The target is a DUF2147 domain-containing protein from Nevskia. Its binding site spans several strands and the loops around them, with hydrophobic patches bordered by polar and charged side chains.

Target sequence: MKRGLSLQLGGLALAIAMIPAAMADARIWPEDAIVGRWLIASRDAVIDIHPARDGGGEYHGSIAWLLDKTYKAEDGPERAGKPLLDDRNPDPTLRSRPLIGLPMLTGLKFDGRDHWRDGRVYSSNDGRTYTVQVSLADTEHLKLRGYFGIPLLGLTSVWTRVQTLPNP

Starting minibinder, 76 residues: LEEYKEFVRRVSKGEITDEEAKEDVAKLKAENKELLKKGGTELEIAVAKTILVHLDAYEINVKRKRKFPFAMSLDD

Every structure here is computed, as is every verdict on binding; nothing is measured.

The starting binder lays its third helix across target N125, R128, F148 and L153, while its C-terminal loop runs over the strands. Each mutant is made from, and compared with, the best design so far, called the incumbent. Mutations are always in the binder. Residues numbered above 76 belong to the target, and lower-numbered target residues are labelled as such.

## Mutant 1: K67P

Loop residue K67 rests against target S42, and its backbone hydrogen-bonds to target S42 and D44. Proline is predicted to boost binding and is kept. It trades those bonds for packing on target A45 and L66, so the benefit probably comes from nonpolar contact and a stiffer loop.

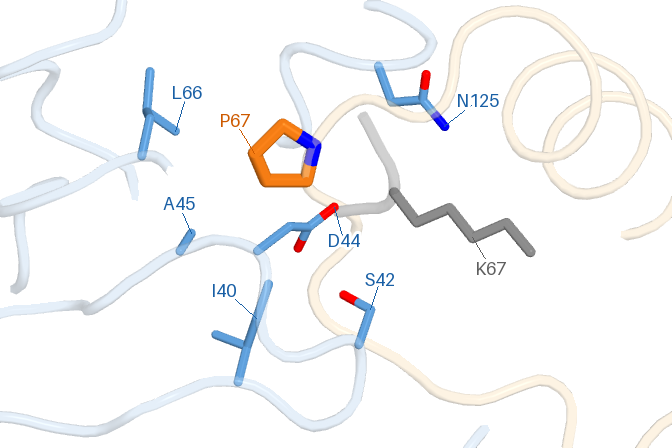
K67P, with the old side chain gray, the new one orange, and target residues including S42, D44, A45 and L66 blue. The close-ups each come from a single predicted structure, whose polar contacts are dashed; a bond that most other predictions lack is treated as absent in the text.

## Mutant 2: A57T/F68L

A57, in helix 3, only grazes N125, D126, R128 and Y130, while loop residue F68 packs against S123 and Y130. The pair ranks lower and is dropped. T57 gains hydrogen bonds to D126, R128 and Y130, but L68 hardly reaches the target. Lost aromatic packing may outweigh the new bonds, though either mutation could be responsible.

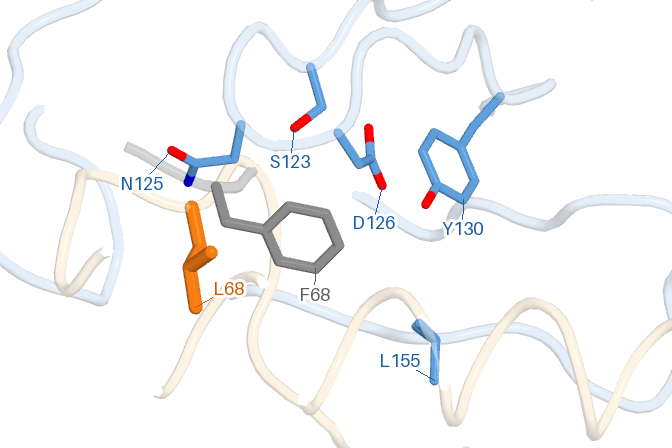
F68L beside target S123, N125 and Y130.

## Mutant 3: F68W/A71Q/L74F

In the loop, F68 touches S123 and Y130, A71 touches S157 and pairs backbones with T156, and L74 meets L153. Together the mutations are predicted to stabilize the complex, and all three carry forward. W68 lies on N125 and L155, and F74 covers L153 and L155. Q71 retains the old contacts, adding a hydrogen bond to S157 and packing on target A41. Larger side chains plausibly fill the interface better, but their individual shares are unknown.

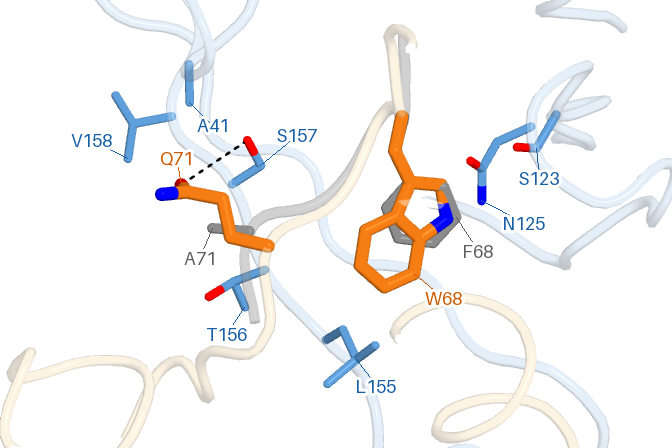
F68W and A71Q with target A41, N125, L155 and S157.

## Mutant 4: K65H/F70S/Q71M

K65 brushes target D44, F70 nestles among V121, Y130, L144, G146 and L155, and Q71 bonds to T156 and S157. This loop mutant is far inferior by the score. The binder shifts, S70 has no lasting contact, and M71 touches target A41 and S42 without the former hydrogen bonds. H65 remains peripheral. Emptying the hydrophobic pocket around position 70 is a likely contributor.

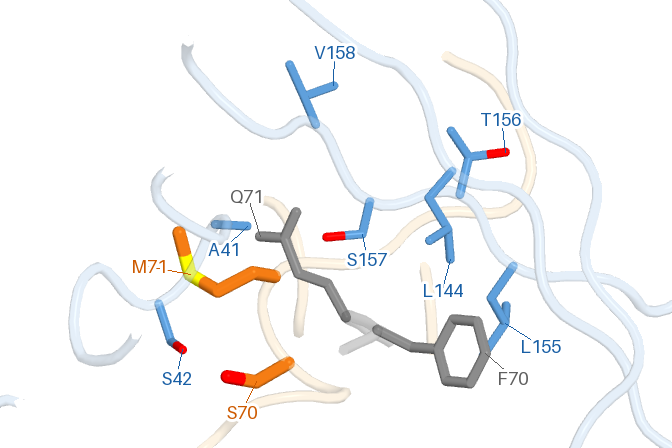
Q71M and F70S with target A41, S42, L144 and S157.

## Mutant 5: A57E/I60R/F70Y

On helix 3, A57 and I60 both contact N125 and D126, while F70 occupies its pocket. The combination is predicted to be strongly deleterious. No reliable bound arrangement emerges, so there are no new contacts to interpret. Glutamate beside acidic D126 or a hydroxyl buried in the pocket could each be costly.

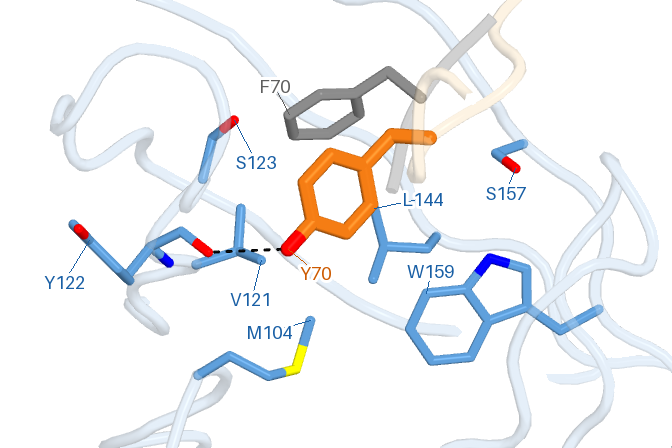
F70Y with target M104, V121, L144 and W159.

## Mutant 6: F70M

This time F70, which contacts V121, Y130, L144, G146 and L155, changes alone. Methionine ranks higher and joins the incumbent. M70 packs on just Y130 and G146, while binder H54 gains a hydrogen bond to the F148 backbone and binder P69 reaches M104. The reduced pocket contact does not explain the gain; perhaps a flexible side chain lets its neighbours settle better.

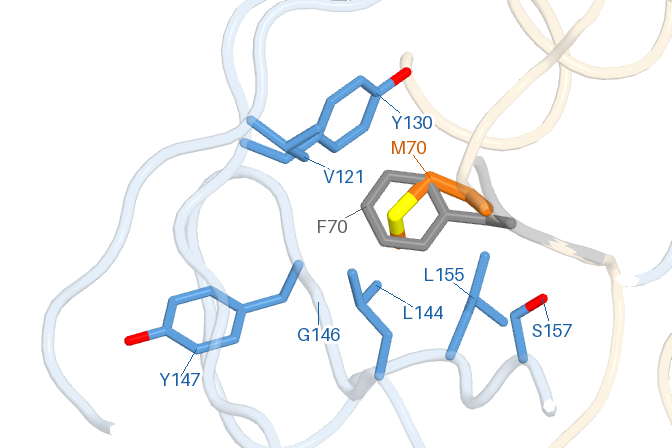
F70M among target V121, Y130, L144 and G146.

## Mutant 7: D56K/R66D

D56, in helix 3, forms a salt bridge with R128. Loop residue R66 forms one with D87, bonds to the L85 backbone and lies against the like-charged R88. Reversing both charges is predicted to diminish binding sharply, and the binder can no longer be placed with confidence. Repulsion from R128 and D87 is a reasonable guess at the cause.

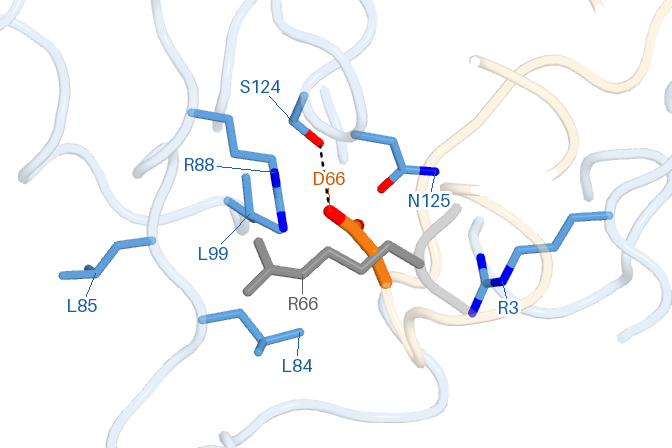
R66D near target L84, L85 and R88.

## Mutant 8: A46K

A46, in helix 3, touches I150. Lysine is predicted to be neutral, so the incumbent keeps alanine. K46 also touches I150, suggesting an edge position where the charge can point into solvent.

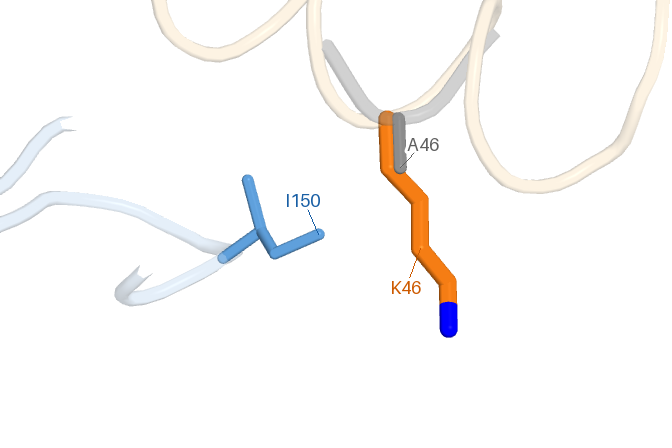
A46K next to target I150.

## Mutant 9: R66P

Here R66, the partner of L85, D87 and R88, is replaced on its own. The mutant ranks far lower. P66 makes a backbone hydrogen bond to N125 but loses the arginine's contacts. This position appears to need reach and positive charge, and proline may also constrain the loop unfavorably.

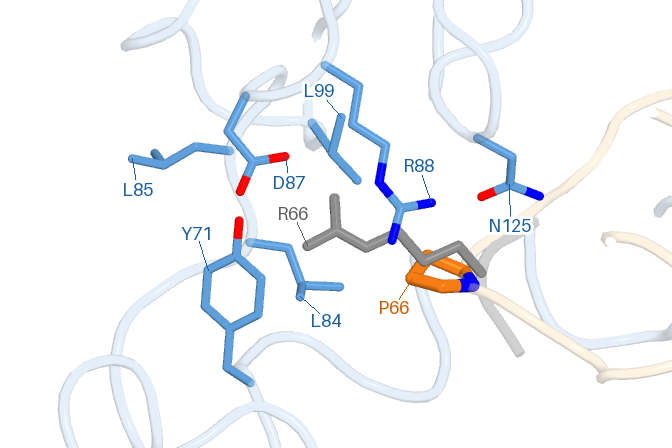
R66P with target L85, D87, R88 and N125.

## Mutant 10: H54M/P67F/S73L

H54, in helix 3, bonds to the F148 backbone and touches L155. P67 sits on target A45 and L66, and S73 pairs backbones with T156. The set is predicted to destabilize the complex. F67 extends its packing to target I40 and I63, but M54 retains only the L155 contact and L73 loses the backbone pairing. The extra hydrophobic contact seemingly cannot repay the lost hydrogen bonds.

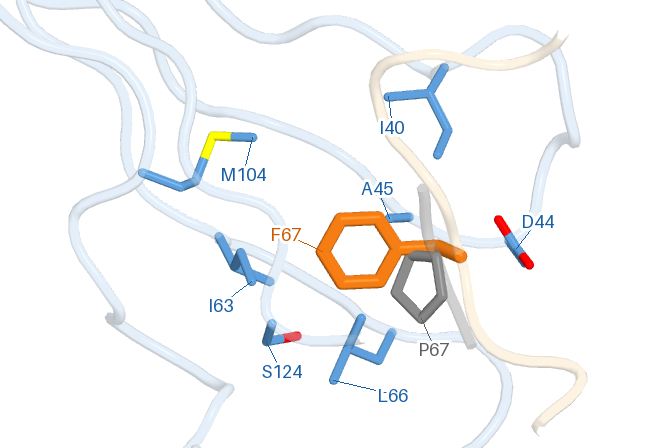
P67F among target I40, A45, I63 and L66.

## Mutant 11: H54I/M72L/S73Y

H54 again starts on F148 and L155, with M72 against L155 and S73 paired with T156. By the score, this mutant is inferior. I54 and L72 make only glancing contact, whereas Y73 preserves the backbone pairing. As in mutant 10, a nonpolar residue at 54 gives up a hydrogen bond, which may matter, though neither mutant isolates it.

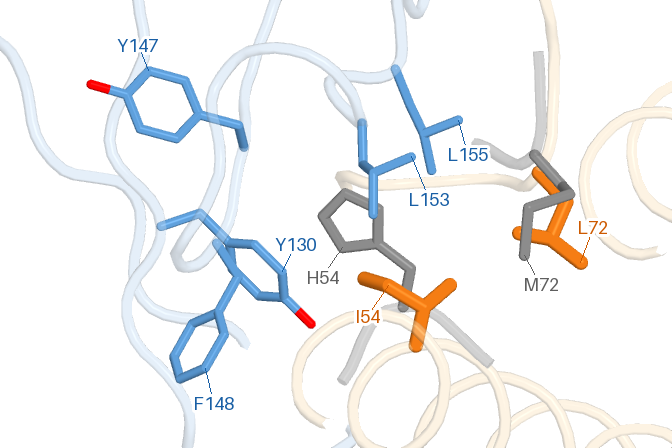
H54I and M72L with target Y130, F148 and L155.

## Mutant 12: V53I/Q71G/S73G

V53, in helix 3, packs against R128 and F148; Q71 bonds to S157, and S73 to T156. These mutations are predicted to diminish binding greatly. I53 and G73 keep their predecessors' contacts, but G71 loses the S157 bond, and helix 3 loses backbone bonds to N125. Two glycines probably make the loop more costly to hold in place.

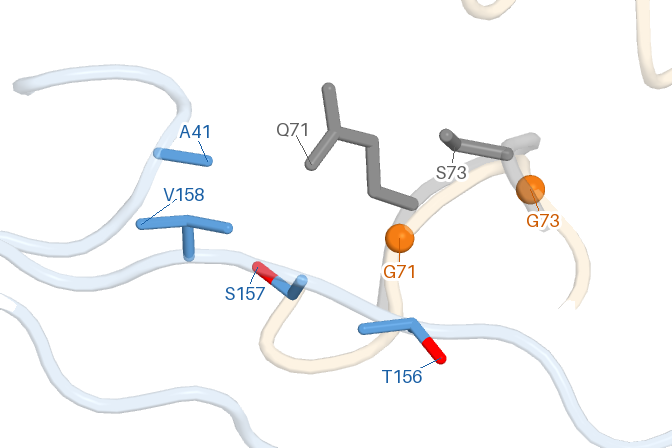
Q71G and S73G alongside target T156, S157 and V158.

## Mutant 13: A57L

A57 lies against D126, with its backbone bonded to N125. Leucine is predicted to destabilize the complex severely. The binder moves, L57 merely skims D126, Y130 and L155, and the backbone bonds from binder positions 57 and 61 to N125 disappear. There is apparently too little room for leucine where the helix approaches this target loop.

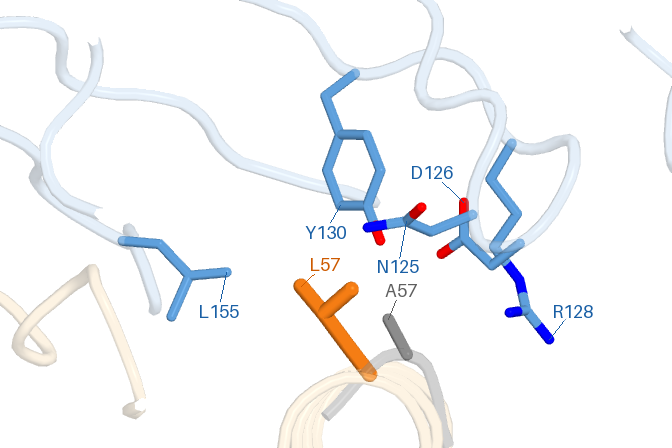
A57L near target N125, D126 and Y130.

## Mutant 14: M70V

M70 contacts Y130 and G146 in the pocket. With valine, the design ranks far lower. V70 touches G146 and L155 but misses Y130, and binder Q71 and M72 lose their holds on S157 and L155. A short, branched side chain likely cannot reach as deep as methionine or phenylalanine without disturbing the loop.

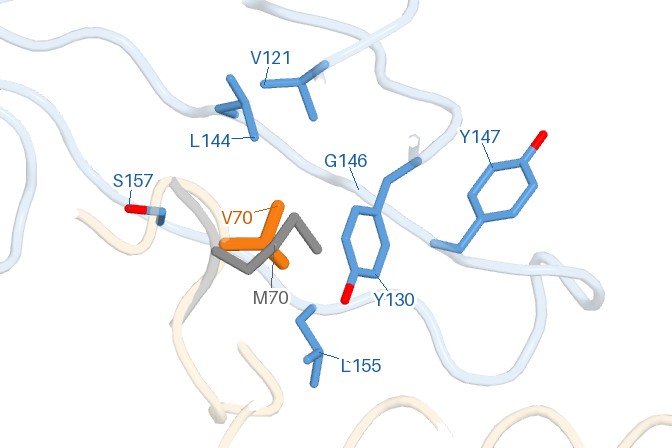
M70V with target Y130, G146 and L155.

## Mutant 15: H54Q/S73K

H54 bonds to the F148 backbone and rests on L155, while S73 pairs with T156. The two mutations are predicted to be beneficial and are adopted. Q54 still touches L155 and now bonds to the L153 backbone, and K73 maintains the T156 pairing. Elsewhere, binder W68 regains L155, and binder R66 switches its salt bridge from D87 to target D75. Glutamine may suit position 54 because it can still donate a hydrogen bond, but its effect cannot be separated from the lysine's.

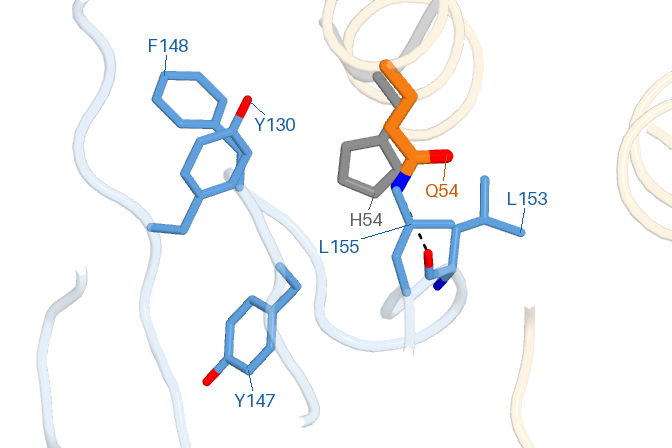
H54Q beside target F148, L153 and L155.

## What this target wants

The best design overall is mutant 15, which carries H54Q/K67P/F68W/F70M/A71Q/S73K/L74F. It ranks far higher than the start, and its interface is predicted with confidence.

Final sequence: LEEYKEFVRRVSKGEITDEEAKEDVAKLKAENKELLKKGGTELEIAVAKTILVQLDAYEINVKRKRPWPMQMKFDD

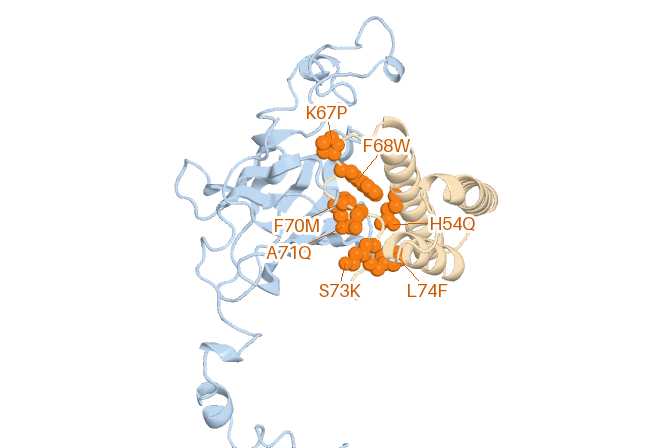
The whole final complex, with the target pale blue, the binder pale orange, and side chains that differ from the start as orange spheres.

On helix 3, the predictions favor nonpolar packing from V47, T50, I51 and V53 across target F148, I150 and L153. They also favor hydrogen-bond donors at 50 and 54 facing the target backbone, an acid at 56 opposite R128, and a small residue at 57 beside N125 and D126.

In the binder's loop, the preferred pattern is arginine at 66 near the target's acids, proline at 67, and a long hydrophobic side chain at 70, with methionine ahead of phenylalanine. Aromatics at 68 and 74 and glutamine at 71 also fit, although they are supported only as a group. Position 73 pairs with T156 through its backbone, a contact that several side chains preserve.

The predictions argue most directly against bulk at 57, proline at 66 and a short side chain at 70. Combined mutations also suggest avoiding charge reversals at 56 and 66, nonpolar residues at 54, and glycines along the T156 strand.